A proline in an exposed loop, close to a patch of aromatic side chains, marked this site on the FKBP-type PPIase domain of trigger factor from Chlorobium phaeobacteroides.

Target sequence: TDTVIGDVEKLDAAGEPEEGGKTENHHFNLEYLPEDNPFRISLEGAKAGETVNVATTQKDPNTPVVSYRITVKEVKRLELP

Starting antibody Fv: VH: QVQLQESGPGLVKPSETLSLTCTVSGFSDTLQIIHWVRQAPGKGLEWLGVILKSGKTYYNTPFTSRLTISVDTSKNQFSLKLSSVTAADTAVYYCARDKDLSLDHWGQGTLVTVSS VL: EIVLTQSPDFQSVTPKEKVTITCRASQSVFDNLHWYQQKPDQSPKLLIKHASELASGIPSRFSGSGSGTDFTLTINSLEAEDAATYYCQQSFEYPFTFGQGTKLEIK

Predicted structure:
Amino acid sequence: TDTVIGDVEKLDAAGEPEEGGKTENHHFNLEYLPEDNPFRISLEGAKAGETVNVATTQKDPNTPVVSYRITVKEVKRLELP
Amino acid sequence: QVQLQESGPGLVKPSETLSLTCTVSGFSDTLQIIHWVRQAPGKGLEWLGVILKSGKTYYNTPFTSRLTISVDTSKNQFSLKLSSVTAADTAVYYCARDKDLSLDHWGQGTLVTVSS
Amino acid sequence: EIVLTQSPDFQSVTPKEKVTITCRASQSVFDNLHWYQQKPDQSPKLLIKHASELASGIPSRFSGSGSGTDFTLTINSLEAEDAATYYCQQSFEYPFTFGQGTKLEIK
Repeated sequence: TDTVIGDVEKLDAAGEPEEGGKTENHHFNLEYLPEDNPFRISLEGAKAGETVNVATTQKDPNTPVVSYRITVKEVKRLELP
Repeated sequence: QVQLQESGPGLVKPSETLSLTCTVSGFSDTLQIIHWVRQAPGKGLEWLGVILKSGKTYYNTPFTSRLTISVDTSKNQFSLKLSSVTAADTAVYYCARDKDLSLDHWGQGTLVTVSS
Repeated sequence: EIVLTQSPDFQSVTPKEKVTITCRASQSVFDNLHWYQQKPDQSPKLLIKHASELASGIPSRFSGSGSGTDFTLTINSLEAEDAATYYCQQSFEYPFTFGQGTKLEIK
């Protein structure tokens, strides 16, 4: 299972990065994300240098889906014993 | 309507195994995702673990060697077993239903006291 | 593990006042932050899911805001029945964690 390190940008309705919505070098420990977590689903198999778009699952028809763009900077593999 | 009810002995001796069940009603044709949470007297909420629809479990780090969460689908019952208990395990124990990663229905809780 | 820190721990408030409670996460949980109310001798009750979405049956005086690491629960016009302890909880990653709680009392 991998740890993905990347920059995360929250996107507006037009698909453009929101001002002030960037988090740099976020560590995604995929093994510990719930299986239905959109970040886990979208980042499994990602490689350094890729850009991955993640949309939250719409849970209520009246709640807008929030989208993120992740620029993958590093993928670390956890070695099994 | 989904309803949850915890049950089990209220008193457990130190070093023994605490064993609880959670009965889920209103559970017609859909397997539920059930979490266990406890609350020591006068303290906050502590997440213990979850069993997913697949049967896979995740446990909070301090409990990985002592906690077993399981389900008996023939009885619509979820179980919690916590081994080697001490007085620190005295708490109200809740089961709660996960819907979209939030806990939208909770049982009434059952107090378990660990005492000689 | 993601630590959630609530502020304040305790607040004594007058009915009809606006109340805010904050929750700060030790790392981003994005919108995977939920709020629960626990009245004395009762089970927790879900109030706000996914940072800002009102749970079913919850009065509109409750609202939530925030994303990432900083979240706020607001009660716009406090009712006497809102005396309770409030908890935030993240579901971004296992283990799920709760804040330490904020107890609200009525003056």

Nothing was measured experimentally; all structures and binding effects were computational predictions. Numbering ran sequentially along each chain, with binder residues marked VH or VL and target residues left unprefixed.

In the starting design, that proline, P34, lay against VH L101, VL Y94 and VL F96, while VL F30 and VL F92 covered F28 and F39. Each design was compared with the parent, meaning the best design up to that point.

The predicted interface after VL Y94→N, in CDR-L3, was far less stable. The tyrosine had rested on P34 and made a backbone-to-backbone hydrogen bond with Y32. With asparagine, the binder could not be placed reliably, perhaps because a small amide could not replace a ring lying against proline.

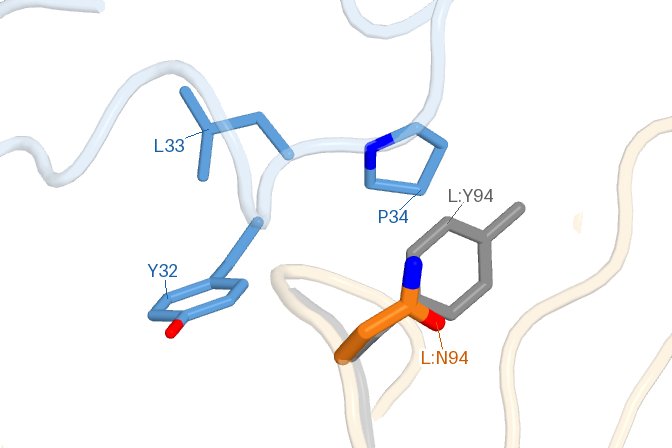
VL Y94→N laid onto the parent's pose, with the old side chain gray, the new one orange, and target Y32, L33 and P34 blue. Dashes in these pictures mark polar contacts in a single prediction; only those that persist from model to model count as bonds in the text.

As a result of VL E93→L, in CDR-L3, predicted affinity was lost. Glutamate had only grazed Y32, L33 and P34, whereas leucine settled against Y32, and VH L101 reached N37. These added contacts did not explain the loss.

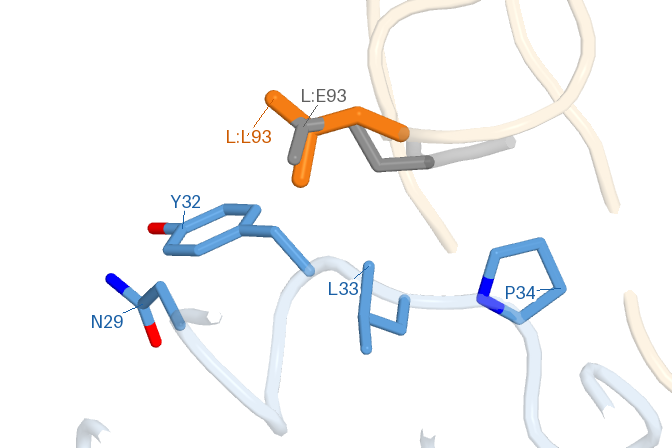
VL E93→L beside target N29, Y32, L33 and P34.

As a variant of the parent, VL E93→D was modelled as a far weaker binder. Aspartate kept the charge on a side chain one methylene shorter, yet no dependable binding arrangement emerged. Charge alone was apparently not enough at this position.

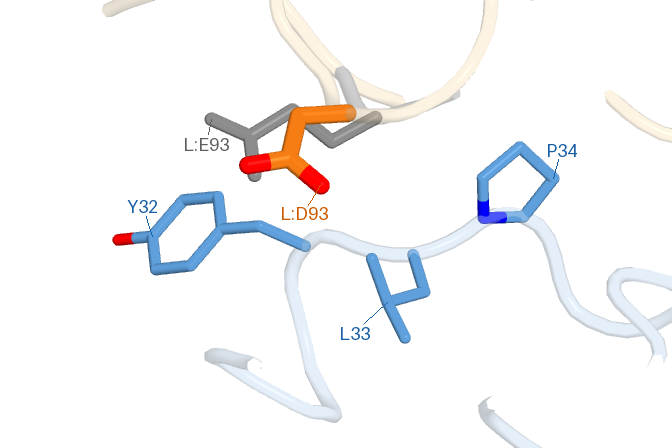
VL E93→D with target Y32, L33 and P34.

Introduced into the parent, VL S28→G in CDR-L1 produced no net change in computed binding. Glycine, like serine, only brushed H26, so the serine side chain had probably contributed little. VL F92 lost its contact with F39 at no evident cost, and the starting design remained the parent.

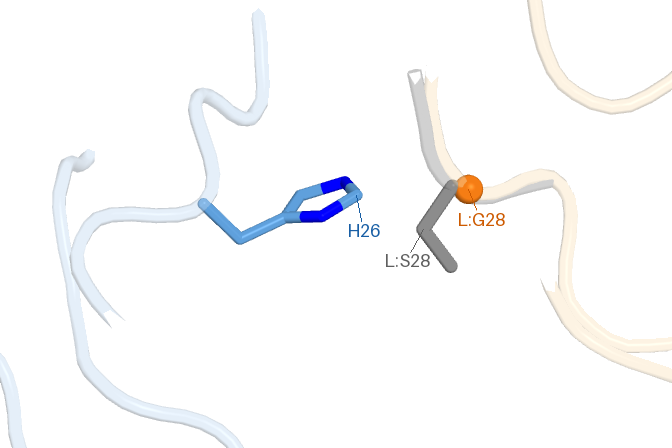
VL S28→G near target H26.

The modelled interface after VL S28→L was far more stable, and this design became the parent. Leucine reached V8, T23 and H26 on the target's strands, probably burying surface that neither serine nor glycine could cover. Elsewhere, VL D31 met T56, while VH D100 left K59 and VL F30 left H26.

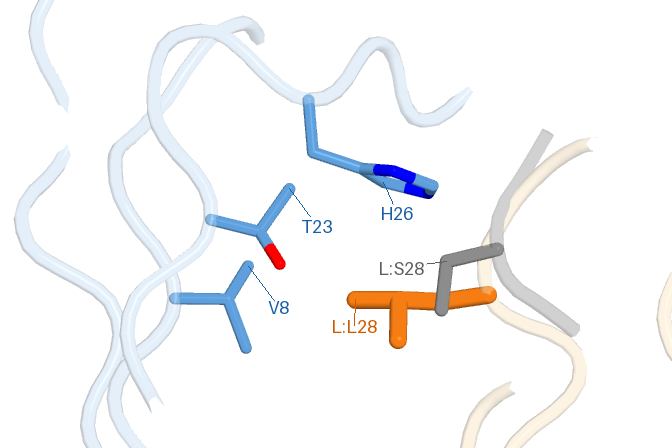
VL S28→L with target V8, T23 and H26.

With VL E93→D made in the new parent, much predicted affinity was lost. Aspartate stayed at the fringe of Y32 and L33 but no longer brushed P34. So small a change in contacts did not explain the size of the effect, although shortening this side chain had now been costly in two backgrounds.

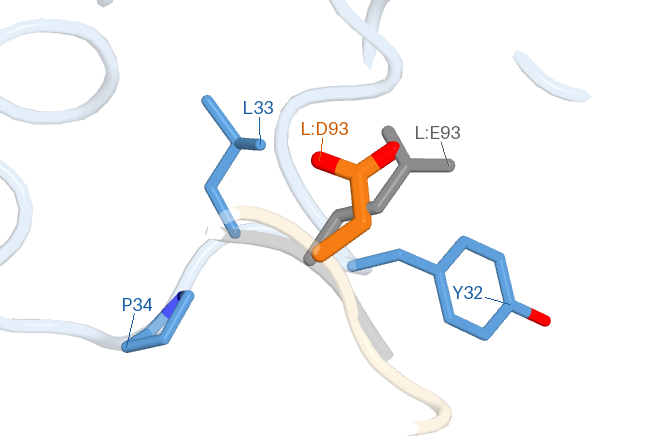
VL E93→D alongside target Y32, L33 and P34.

The design carrying VH L52→W, in CDR-H2, was predicted to be a much weaker binder. Leucine had skimmed E35, and tryptophan leaned on D36. VL E93 gained contact with Y32, but VH Y58 lost both its packing on Y32 and its hydrogen bond to the E31 backbone, and VL L28 left V8. The bulky indole may have made its own contact at the expense of the wider fit.

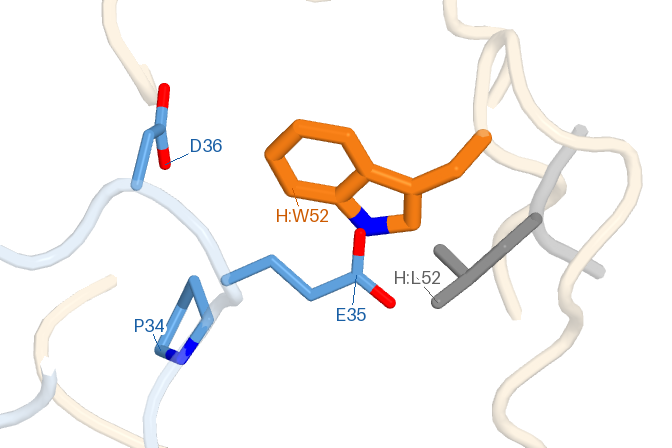
VH L52→W beside target P34, E35 and D36.

Placed in the parent, VL Y94→R produced a large loss in computed binding. Tyrosine had packed against Y32 and P34, whereas arginine hardly reached Y32 and lacked the backbone hydrogen bond. The binder shifted, separating VH Y58 from E31 and VL D31 from T56. A flexible, charged side chain seemed a poor substitute for a flat ring.

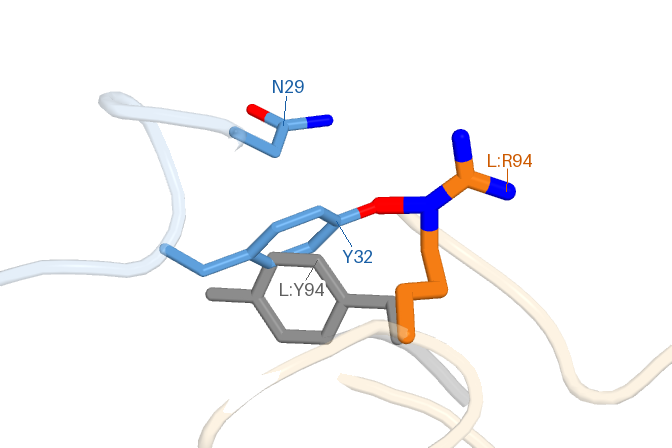
VL Y94→R near target N29 and Y32, with the parent laid onto the new pose.

After VL E53→Q, in CDR-L2, the predicted interface was about as stable as before. Glutamate had made only glancing contact with K59, while the neutral amide lay against K59, D60 and T63. The extra contact brought no clear benefit, and the mutation was not carried forward.

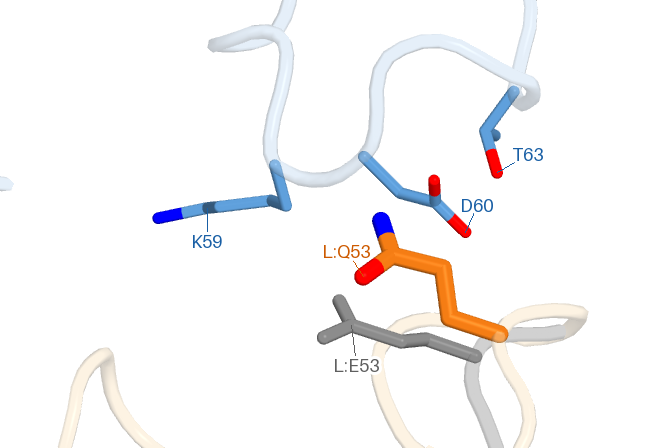
VL E53→Q with target K59, D60 and T63.

As a result of VL E53→V, predicted affinity was gained, and this design became the parent. Valine packed against K59, whose methylene groups offered nonpolar surface despite the charged tip. Glutamine had also removed the negative charge, so the gain more likely reflected valine's compact, hydrophobic shape than neutrality alone.

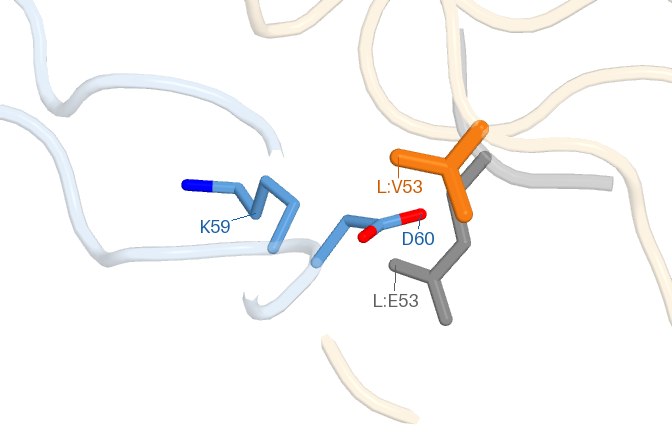
VL E53→V beside target K59 and D60.

As a variant of this parent, VL S91→H in CDR-L3 was a far weaker binder in the prediction. Both residues lay at the very edge of contact with P34. VL D31 gained a hydrogen bond to T56, but VH Y58 came off Y32 and VL L28 off V8. The larger ring may have crowded its neighbours without adding useful contact of its own.

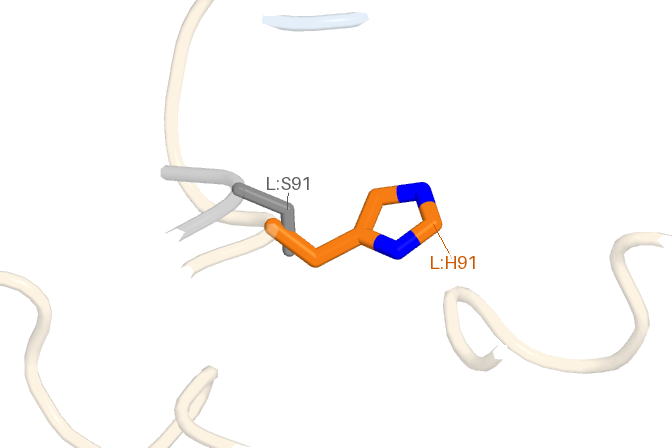
VL S91→H, with no target residue near enough to be drawn.

Introducing VL Y94→F produced a loss in modelled binding. Phenylalanine preserved the backbone hydrogen bond with Y32 and the contact with P34, but no longer packed against Y32. The loss was milder than with asparagine or arginine, suggesting that the ring did much of the work and the hydroxyl helped to seat it.

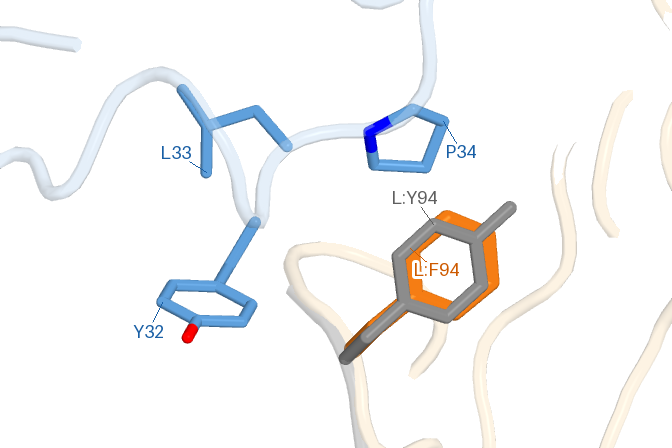
VL Y94→F with target Y32, L33 and P34.

The computed interface after VL Y94→L was far less stable. The tyrosine's contacts with Y32 and P34 gave way to a complex too uncertain to interpret. Set beside phenylalanine, leucine suggested that this position needed an aromatic face as well as hydrophobicity.

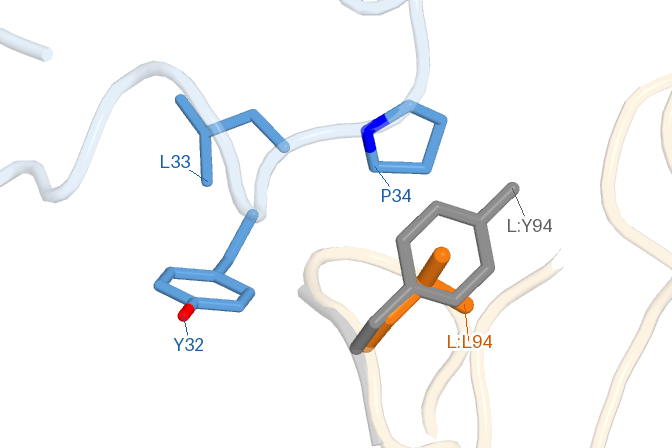
VL Y94→L laid onto the parent's pose, near target Y32, L33 and P34.

Through VL F92→P, in CDR-L3, a great deal of predicted affinity was lost. Phenylalanine had nestled among F28, L33, N37 and F39, with a backbone hydrogen bond to N37. In a shifted pose, proline instead touched Y32 and made a backbone hydrogen bond to N29. VH L52 and VH D98 took over Y32 from VH Y58, and VL L28 left H26. Removing the aromatic ring while constraining the backbone probably unseated the loop.

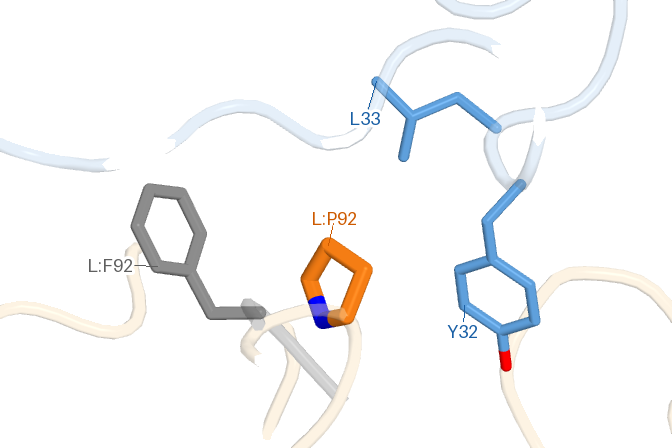
VL F92→P near target Y32 and L33, with the parent laid onto the new pose.

The design with VL F92→I was expected to bind far more weakly than the parent. Isoleucine merely skirted Y32, L33, P34 and N37, and no longer reached F28 or F39. A new contact between VL E93 and Y32 did not compensate. The branched side chain appeared too short to meet the target's aromatic patch.

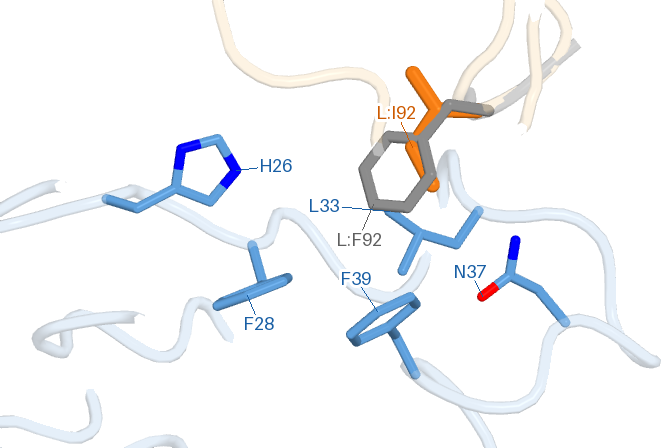
VL F92→I with target H26, F28, L33, N37 and F39.

Introduced into the parent, VL H50→W in CDR-L2 produced a gain in predicted binding and was carried forward. Both rings lay against K59, but the broader indole plausibly covered more of the lysine, a residue that often pairs well with aromatic faces. VL E93 also closed onto Y32 and L33, while VL F92 gave up its backbone hydrogen bond to N37.

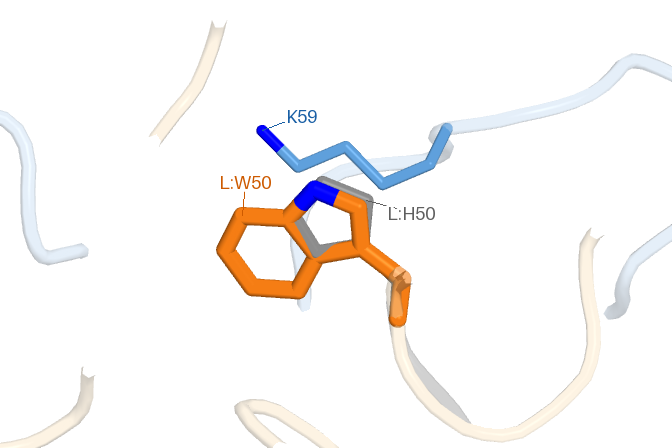
VL H50→W beside target K59.

The modelled interface after VL F30→L, in CDR-L1, was far less stable. Phenylalanine had spanned V8, F28, F39 and Y68; leucine kept F39 and Y68 and added P38, but lost V8 and F28. VL L28 moved from T23 and H26 to F39 and Y68, VL Q27 met H26, and VL E93 left Y32. The loop seemed to rearrange around the smaller residue without restoring the fit.

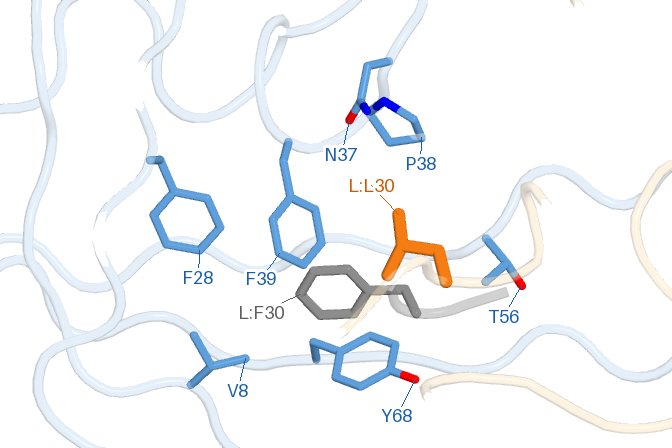
VL F30→L among target V8, F28, P38, F39 and Y68.

With VH L101→I, in CDR-H3, predicted affinity was neither gained nor lost to any clear degree, and the parent was kept. Both isomers rested on P34, suggesting that this contact tolerated a change in branching.

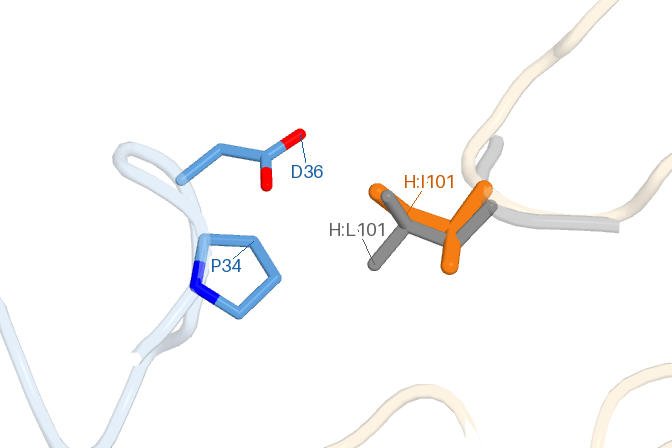
VH L101→I near target P34 and D36.

The best design overall carried VL S28→L + VL H50→W + VL E53→V and was predicted to bind far better than the start, with a confidently modelled interface.

Its sequence: VH: QVQLQESGPGLVKPSETLSLTCTVSGFSDTLQIIHWVRQAPGKGLEWLGVILKSGKTYYNTPFTSRLTISVDTSKNQFSLKLSSVTAADTAVYYCARDKDLSLDHWGQGTLVTVSS VL: EIVLTQSPDFQSVTPKEKVTITCRASQLVFDNLHWYQQKPDQSPKLLIKWASVLASGIPSRFSGSGSGTDFTLTINSLEAEDAATYYCQQSFEYPFTFGQGTKLEIK

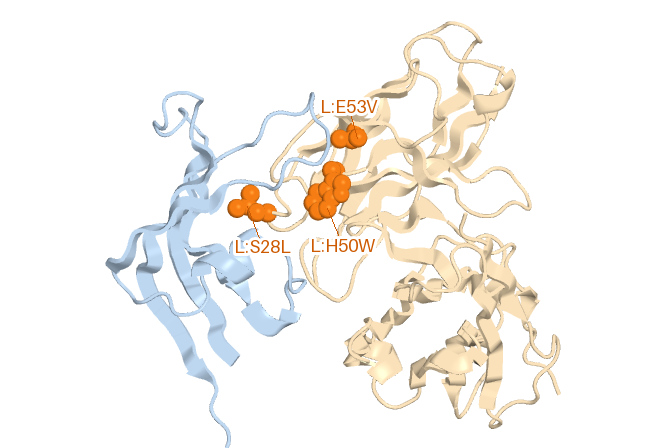
The final complex, with the target pale blue, the binder pale orange, and VL L28, VL W50 and VL V53 as orange spheres.

The predictions favored an interface carried mainly by VL, with aromatic side chains at its centre. VL F30 and VL F92 covered the patch around F28 and F39, and VL Y94 lay against Y32 and P34 while bonding to the Y32 backbone. VL F96 and an aliphatic residue at VH 101 completed the cover of P34. In the final model, VH K56 formed a salt bridge with E31 and VH Y58 bonded to its backbone, though neither was varied.

At the edges, the predictions favored nonpolar side chains that fitted the local surface: leucine at VL 28 over V8, T23 and H26, tryptophan at VL 50 against K59, and valine at VL 53, which ended up beside D60. They disfavored non-aromatic replacements at VL 30, VL 92 and VL 94, removal of the VL Y94 hydroxyl, aspartate or leucine in place of VL E93, and bulky rings at VL 91 or VH 52.